Side-chain replacements in a nanobody against a DUF4304 protein

The target was a DUF4304 domain-containing protein from the Parcubacteria group. The site considered here was largely helical, with adjoining loops, a little strand and both ends of the chain.

Target sequence: MAITKQFKDQLIKILFGHSTVPRGLFELNEYFRKKGFINFEEKKEDGLFIAVSTNFQYGSIVAHGKNQEELDKNIKDAILTSFEIPSSYVKEANIIKQGTRQNAYALA

Starting nanobody (VHH) sequence: QVQLQESGGGLVQAGGSLRLSCAASGSTSGLNLMGWYRQAPGKEREFVAAIAFGIITDYADSVKGRFTISRDNAKNTVYLQMNSLKPEDTAVYYCAVGPVRDFEFDYWGQGTQVTVSS

Predicted complex (target, then binder):
Amino acid sequence: MAITKQFKDQLIKILFGHSTVPRGLFELNEYFRKKGFINFEEKKEDGLFIAVSTNFQYGSIVAHGKNQEELDKNIKDAILTSFEIPSSYVKEANIIKQGTRQNAYALA
Amino acid sequence: QVQLQESGGGLVQAGGSLRLSCAASGSTSGLNLMGWYRQAPGKEREFVAAIAFGIITDYADSVKGRFTISRDNAKNTVYLQMNSLKPEDTAVYYCAVGPVRDFEFDYWGQGTQVTVSS
């Protein structure tokens, strides 16, 4: 069943007109639907873990962390930033690390 | 392969409140359009509220100001807080989800009964 015409018109205006956060979330979701995931190559230098994306269409995503937990958080934040989504929306975006053997990130 | 489980329905006096929940499970990735519809006996199913990406909301005029839709992103759960309930709110309430890009609800729950006594 389709949404109401009123709500559809509202969504179209928001998503394709002017609001950065709703548009960012829409584009994030469309990116992952089309591309599946974002892979990262990880290395350790001078006591820091560094991750650089290898397959992101719009450039490179770079994140750092002192441990794997902080790196994971910072990777998710860097992905959000690439779509102009503030960190306060990390729960709405719902980005997850896929499996234990991959440095790949996707939407839940 | 998406399952929707509604809960929170029941009998309440006019002026009272209820909170409906709908938990989505299965292949839920990308289902960022969520909503509630209701159907009273002998009537067509009607729109109540919808939420996109957990932030963009719309409401039927008959419930605006009394009902609030929200989403728990971590659980893929959508809620309907119903305050100041009236006998005309009596209906089976259905949860629905779908992708925003299609502007459609693809998956529907089995419904939960809400009865508001006068």

All structures and changes in binding were computed, and none was measured at the bench. Residues are numbered sequentially along each chain, not by an antibody scheme. Each variant was made from the best design so far, called the parent, by replacements in the binder's three recognition loops, CDR1 to CDR3. The starting design could not be placed reliably on the target, so its contacts were unknown.

The first variant changed Leu33 to Pro in CDR1 and Ile56 to His in CDR2. The prediction was a worse binder, and its placement remained uncertain. Both replacements gave up an aliphatic side chain suited to burial, but there were no contacts to show whether that mattered.

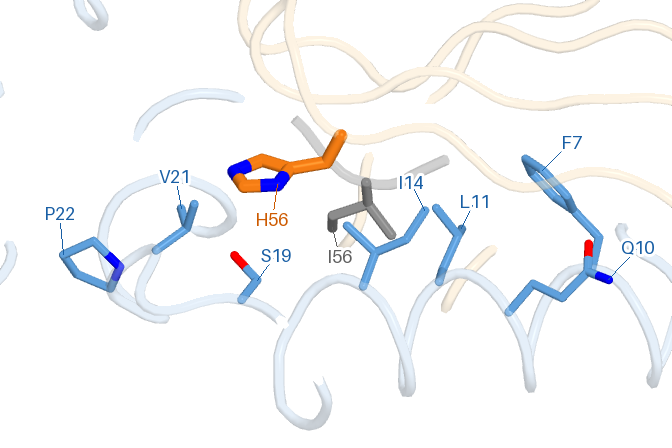
Ile56 to His near target Phe7, Leu11 and Ile14, with the old side chain gray, the new one orange and target residues blue. The close-ups each come from a single predicted structure, whose polar contacts are dashed; the description keeps to bonds found in a majority of the models.

With Thr57 to Val in CDR2 and Arg101 to Pro in CDR3, predicted binding deteriorated relative to the parent. Valine removed a hydroxyl, and proline removed a charge while restricting the backbone. Without a dependable model of the complex, neither could be blamed.

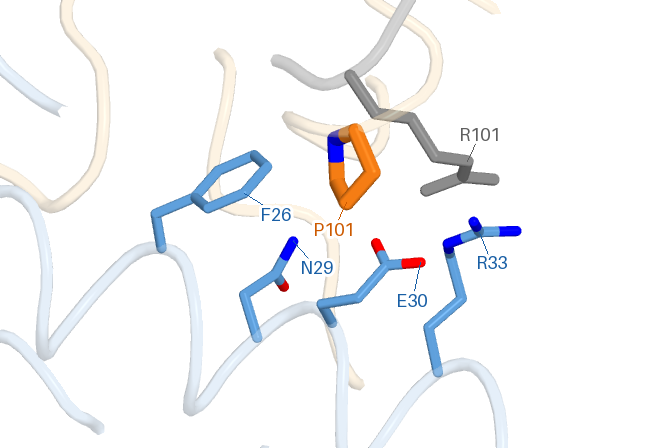
Arg101 to Pro beside target Phe26, Asn29, Glu30 and Arg33.

Arg101 to Leu and Glu104 to Leu exchanged two charged CDR3 residues for hydrophobic ones. The pair reduced predicted affinity for the target, and no settled interface emerged to explain why.

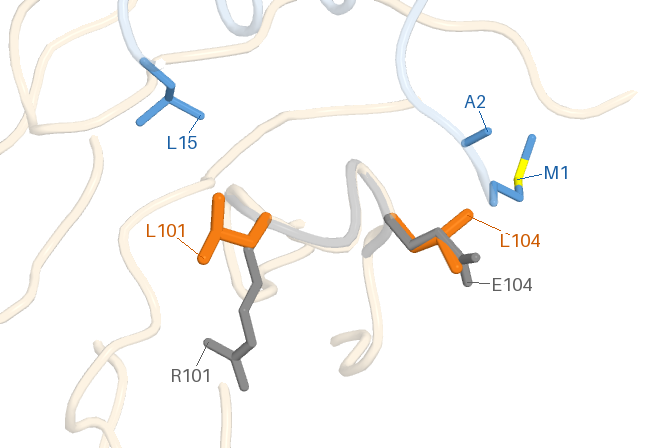
Arg101 to Leu and Glu104 to Leu with target Met1, Ala2 and Leu15, the old binder overlaid on the new pose.

Asn32 to Tyr and Ile55 to Trp put large aromatic rings into CDR1 and CDR2. The change seemed to hurt modelled binding. Such rings can bury much surface, but here they brought no well-defined fit.

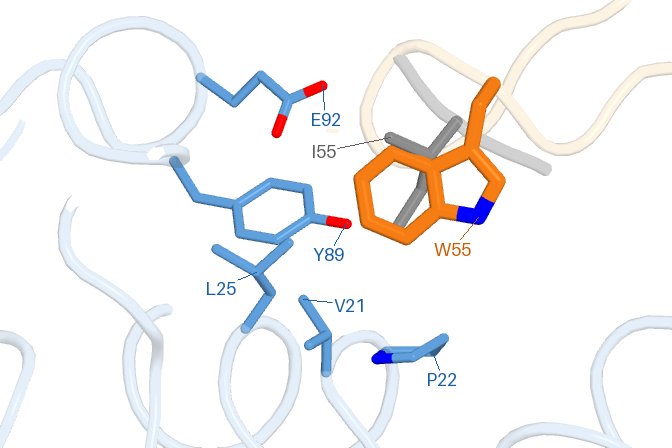
Ile55 to Trp among target Val21, Pro22, Leu25, Tyr89 and Glu92.

For the variant with Ser29 to Tyr and Leu33 to Arg, which added bulk and a positive charge to CDR1, computed affinity declined. Its position on the target was too uncertain to suggest a cause, and the starting design remained the parent.

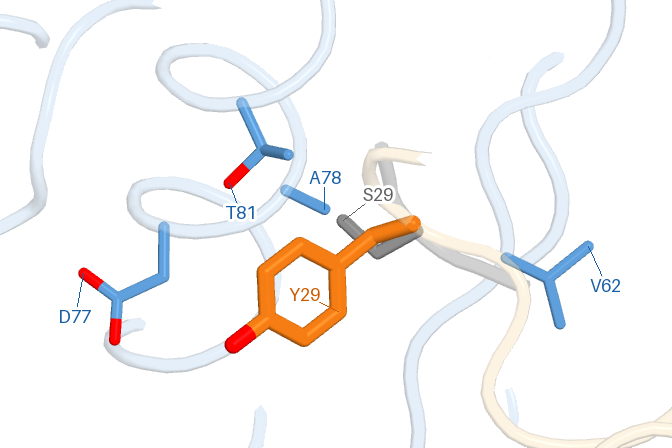
Ser29 to Tyr with target Val62, Asp77, Ala78 and Thr81, the old binder overlaid on the new pose.

Ile51 to Met in CDR2 came with Pro99 to Tyr in CDR3. The prediction was a better binder, and it became the parent. The nanobody now had a defined position, yet Met51 only grazed target Phe7 and Tyr99 had no consistent partner, so direct contacts did not explain the gain. Losing a rigid proline or a branched isoleucine may have let the loops settle differently.

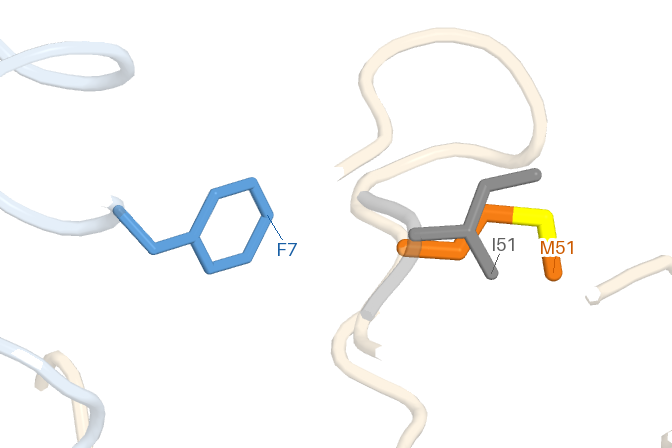
Ile51 to Met beside target Phe7.

In this parent, binder Ser29 hydrogen-bonded to the backbone of target Leu107, and binder Ile56 lay against target Gln10, Leu11, Ile14 and Pro22. With Ser29 to Glu and Ile56 to Leu, predicted binding deteriorated sharply, and the defined placement was lost. Glutamate is longer than serine and lacks its hydroxyl donor, while leucine branches farther from the backbone than isoleucine. Either could have spoiled a close fit.

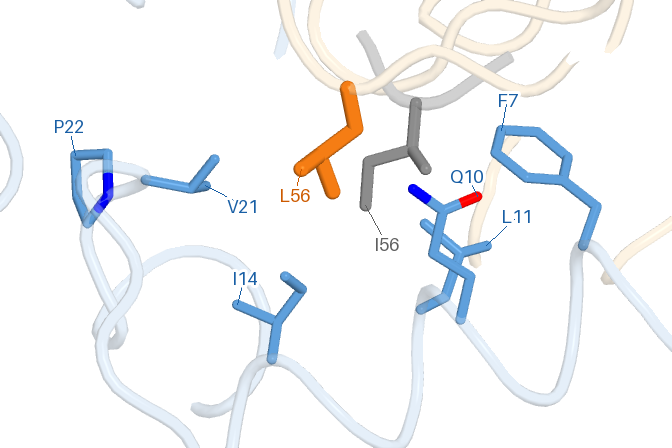
Ile56 to Leu among target Gln10, Leu11, Ile14 and Pro22.

Phe53 to Leu and Thr57 to Leu altered CDR2, where the ring had rested on target Leu25, Phe26 and Asn29 and the threonine's backbone had hydrogen-bonded to target Gln10. These replacements greatly reduced expected affinity and left no reliable complex. A backbone bond need not depend on its side chain, so loss of the broad aromatic face was a plausible, though unseparated, cause.

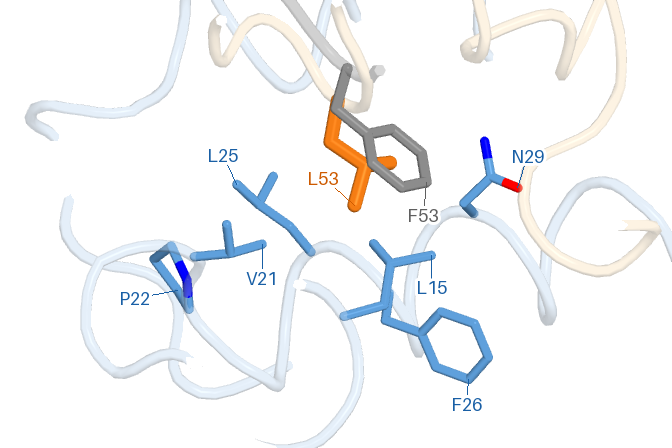
Phe53 to Leu near target Leu25, Phe26 and Asn29.

Ile56 to Leu was then paired with Glu104 to Asp. The isoleucine sat on the patch around target Leu11 and Ile14, whereas the glutamate only brushed target Met1, Ala2 and Ile3. The change seemed to hurt predicted binding badly, leaving the orientation unresolved. Two losses sharing Leu56 suggested that this patch was sensitive to shape as well as hydrophobicity, although leucine was never tested alone.

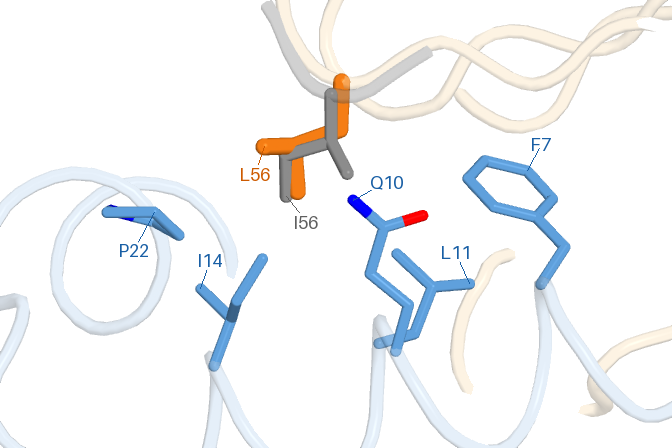
Ile56 to Leu with target Phe7, Gln10, Leu11, Ile14 and Pro22.

Binder Arg101 lay against target Phe26, Glu30 and Arg33, close to that arginine's like charge. Binder Phe105 touched target Ile3 and shared a main-chain hydrogen bond with target Met1. For the variant with Arg101 to Phe and Phe105 to Val, computed affinity declined steeply, and no contacts could be trusted. Any relief of repulsion may have been outweighed by a rigid ring at 101 or poorer packing at 105.

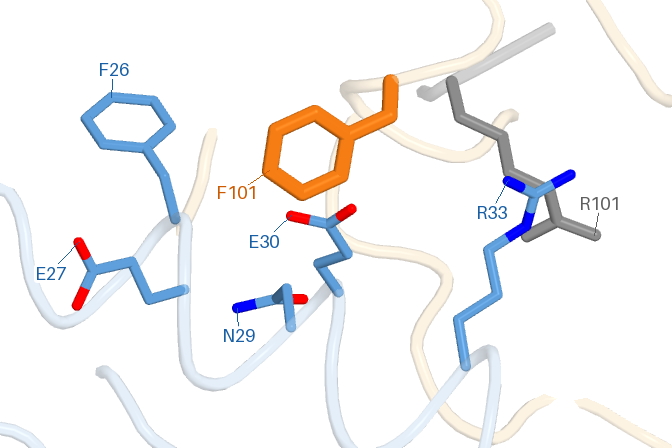
Arg101 to Phe near target Phe26, Glu30 and Arg33.

Phe53 to Ser removed the ring lying on target Leu25, Phe26 and Asn29, and Ile55 to Leu reshaped a side chain touching target Pro22, Tyr89 and Glu92. The prediction was a far worse binder with no clear docking position. Small, polar serine probably could not cover the hydrophobic surface, though the replacement at 55 may have contributed.

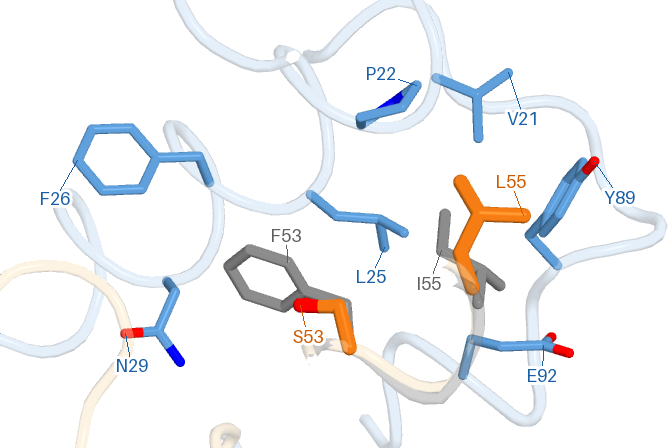
Phe53 to Ser and Ile55 to Leu, overlaid on the earlier design's pose, with target Pro22, Leu25, Phe26 and Tyr89.

Thr28 to Pro changed a residue that only skimmed target Ala108, and Phe105 to Asn changed the one holding target Met1 and Ile3. Modelled binding fell far below the parent's, and the placement became uncertain. Asparagine would be a poor partner for the hydrocarbon side chain of target Ile3, and proline might also have distorted CDR1.

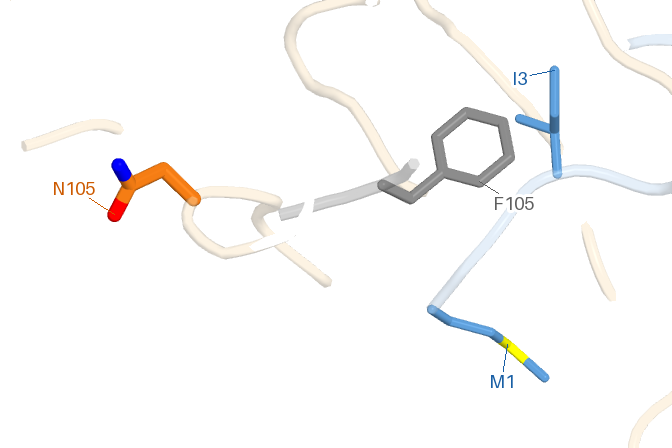
Phe105 to Asn, overlaid on the earlier design's pose, with target Met1 and Ile3.

Ile56 to Tyr and Thr57 to Asn altered the neighbors that covered the target's Leu11 patch and bonded to its Gln10. They reduced predicted affinity, though the complex stayed defined. Asn57 kept the backbone bond, while Tyr56 reached target Ile14 and Pro22 but no longer Gln10 or Leu11, and binder Ile55 came off target Pro22. Binder Gly30 gained a backbone hydrogen bond to target Asn29, and binder Arg101 a salt bridge to target Glu30. These polar gains apparently did not repay the lost packing.

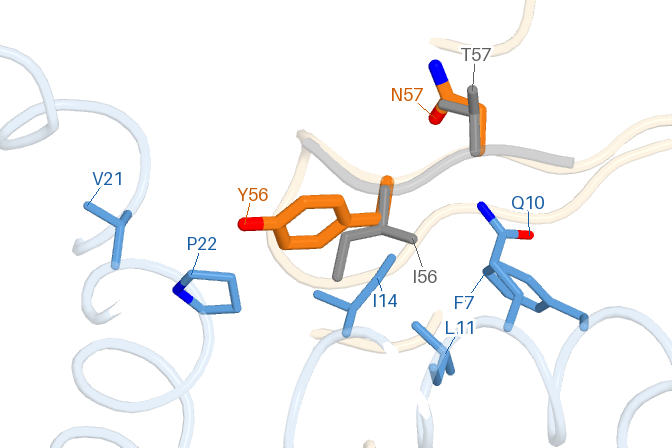
Ile56 to Tyr and Thr57 to Asn near target Gln10, Leu11, Ile14 and Pro22.

Ala52 to Trp enlarged a small residue sitting against target Leu11, and Phe105 to Asn again removed the ring beside target Ile3. The change seemed to hurt greatly in the prediction, which offered no credible arrangement. Tryptophan may have been too large for the space, but Asn105 had already appeared in one large loss and could have sufficed.

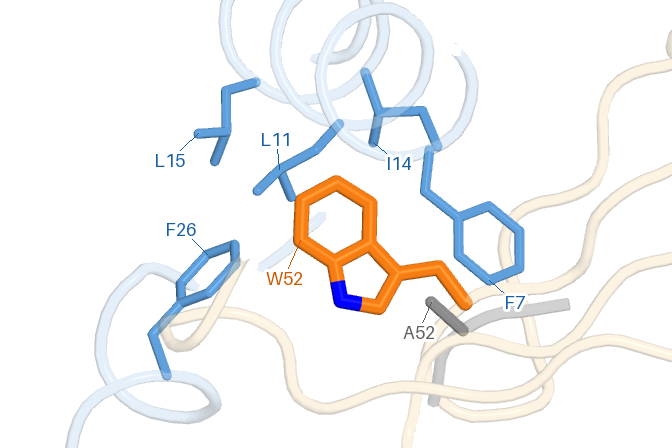
Ala52 to Trp among target Phe7, Leu11, Ile14, Leu15 and Phe26.

Thr57 to Leu and Phe105 to Leu affected the residues whose backbones bonded to target Gln10 and Met1, respectively. For this variant, expected affinity declined sharply and the interface could no longer be resolved. If position 105 was responsible, hydrophobicity alone could not replace the ring against target Ile3. Leu57, however, had also featured in an earlier loss.

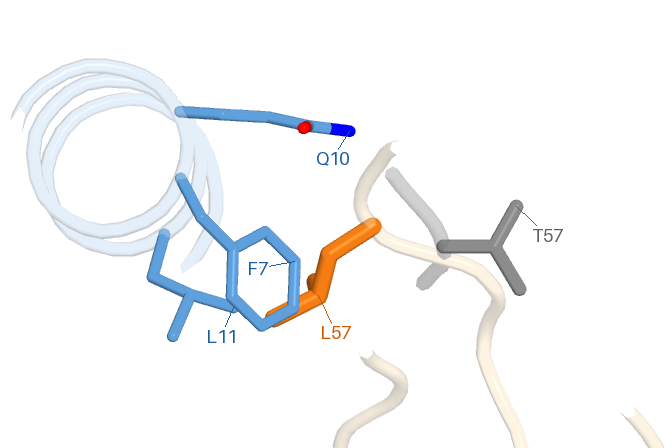
Thr57 to Leu, overlaid on the earlier design's pose, with target Phe7, Gln10 and Leu11.

Arg101 to Ala trimmed the positive side chain lying by target Phe26, Glu30 and Arg33, and Glu104 to Leu replaced the acid lightly touching the target's first three residues. The prediction was a better binder, and both replacements were carried forward. Ala101 still met target Phe26 and Glu30, and Leu104 remained peripheral. Target Arg33 now formed a salt bridge with binder Asp102 and packed against binder Tyr99, while the backbone of binder Gly30 bonded to target Asn29.

Removing a bulky like charge probably freed target Arg33 for these partners. Proline, leucine and phenylalanine had also removed that charge without a gain, so small size with an ordinary backbone may have mattered too. Those variants, though, had different parents or companion replacements.

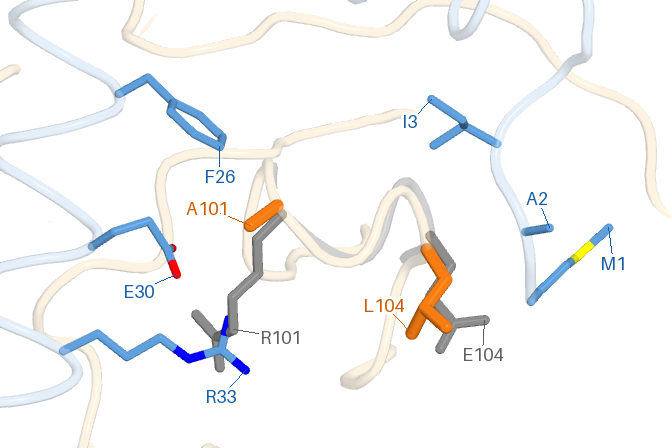
Arg101 to Ala and Glu104 to Leu with target Met1, Ala2, Ile3, Phe26, Glu30 and Arg33.

On the new parent, Ser29 to Glu removed the hydroxyl bonded to the backbone of target Leu107, and Leu33 to Val shortened a side chain touching target Ile3. Predicted binding deteriorated severely, with no dependable placement. This second loss involving Glu29 was consistent with a need for a small hydrogen-bonding residue there, although valine may also have fallen short of its partner.

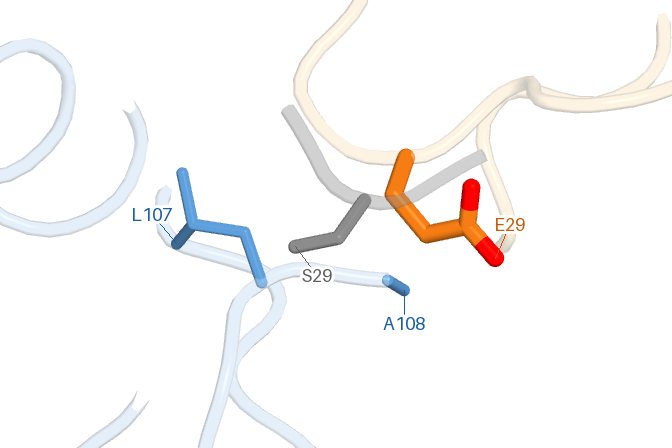
Ser29 to Glu beside target Leu107 and Ala108.

Thr57 to Ile came with Asp58 to Tyr. The threonine's backbone had bonded to target Gln10, and the aspartate had hydrogen-bonded to target Gln6 while lying against target Phe7. The pair greatly enhanced predicted affinity, and this variant became the parent. Tyr58 packed against target Gln6 and Phe7, Ile57 only grazed target Gln10, and both hydrogen bonds were gone.

Elsewhere, binder Asn32 gained a hydrogen bond to target Asn29 as binder Gly30 lost its own. Binder Leu33 and Ile55 gained packing on target Phe7 and Tyr89, respectively, while binder Asn73 and Ala101 lost theirs on target Lys91 and Phe26. An aromatic ring probably suited target Phe7 better than a carboxylate, which is costly to shield from water, but the share due to Ile57 could not be separated.

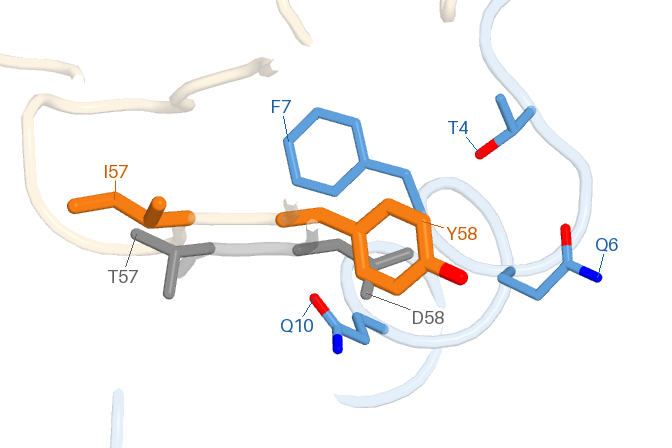
Asp58 to Tyr and Thr57 to Ile with target Thr4, Gln6, Phe7 and Gln10.

Gly30 to Leu added a side chain where the binder's main chain bonded to that of target Ala108, and Ile56 to Leu altered the residue now seated on target Phe7, Leu11, Ile14 and Val21. The change seemed to hurt computed binding badly. Leu30 kept the bond and reached target Phe32, Arg33 and Leu107, while Leu56 held target Leu11 and Ile14 but traded Phe7 and Val21 for Pro22.

Binder Ser29, Ile55 and Ala101 picked up packing on target Ala108, Leu25 and Phe26, respectively. However, Ser29 lost its bond to target Leu107, and binder Leu33 and Ala52 came off target Ile3 and Leu11. The new contacts apparently displaced better ones, and Leu56 had again accompanied a large loss.

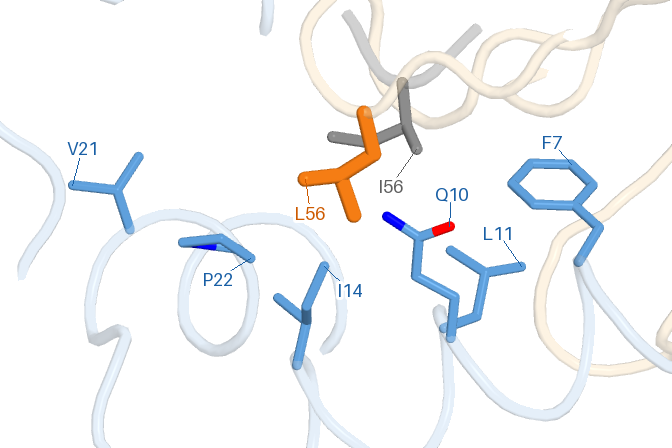
Ile56 to Leu among target Phe7, Leu11, Ile14, Val21 and Pro22.

The best design overall carried Ile51 to Met, Thr57 to Ile, Asp58 to Tyr, Pro99 to Tyr, Arg101 to Ala and Glu104 to Leu. It was predicted to bind far better than the start, with a confidently modelled interface.

Final sequence: QVQLQESGGGLVQAGGSLRLSCAASGSTSGLNLMGWYRQAPGKEREFVAAMAFGIIIYYADSVKGRFTISRDNAKNTVYLQMNSLKPEDTAVYYCAVGYVADFLFDYWGQGTQVTVSS

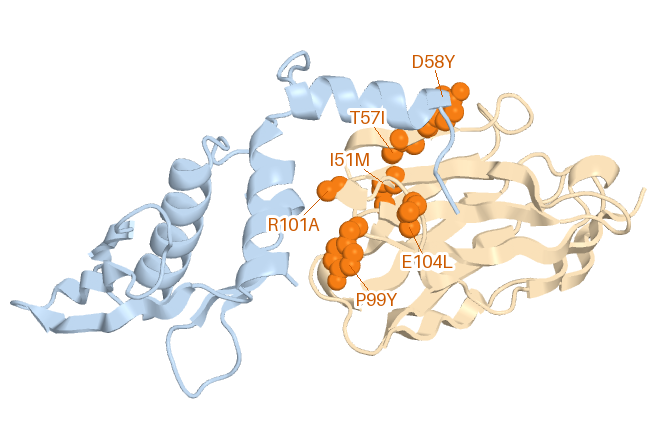
The whole final complex, with the target pale blue, the binder pale orange and side chains that differ from the start as orange spheres.

The predictions favored a binder that closely covered the target's hydrophobic helical surface. In CDR2, that meant aromatic Tyr58 on target Phe7, aromatic Phe53 on target Leu25 and Phe26, small Ala52 against target Leu11, and beta-branched Ile55 and Ile56 around target Val21. In CDR3, Phe103 lay among target Ile3, Lys8, Leu11, Ile12 and Phe26, and both it and binder Phe105 made main-chain bonds to the target's N-terminus. Binder framework residues Tyr37, Arg45 and Trp108 packed around target Met1, although, like Phe103, they were never varied.

Around this core, the favored design used binder Ser29 and Gly30 to hydrogen-bond to the target's C-terminal backbone, and framework Arg71 and Asn73 to reach the backbone of target Glu92 and Lys91. It met target Arg33 with acidic Asp102 and aromatic Tyr99, beside a small, neutral residue at 101. The predictions disfavored leucine or tyrosine at binder position 56, loss of the rings at 53 and 105, glutamate at 29, bulk at 30 or 52, and a positive charge beside target Arg33. Because every replacement was tried with a partner, each of these preferences remained an inference.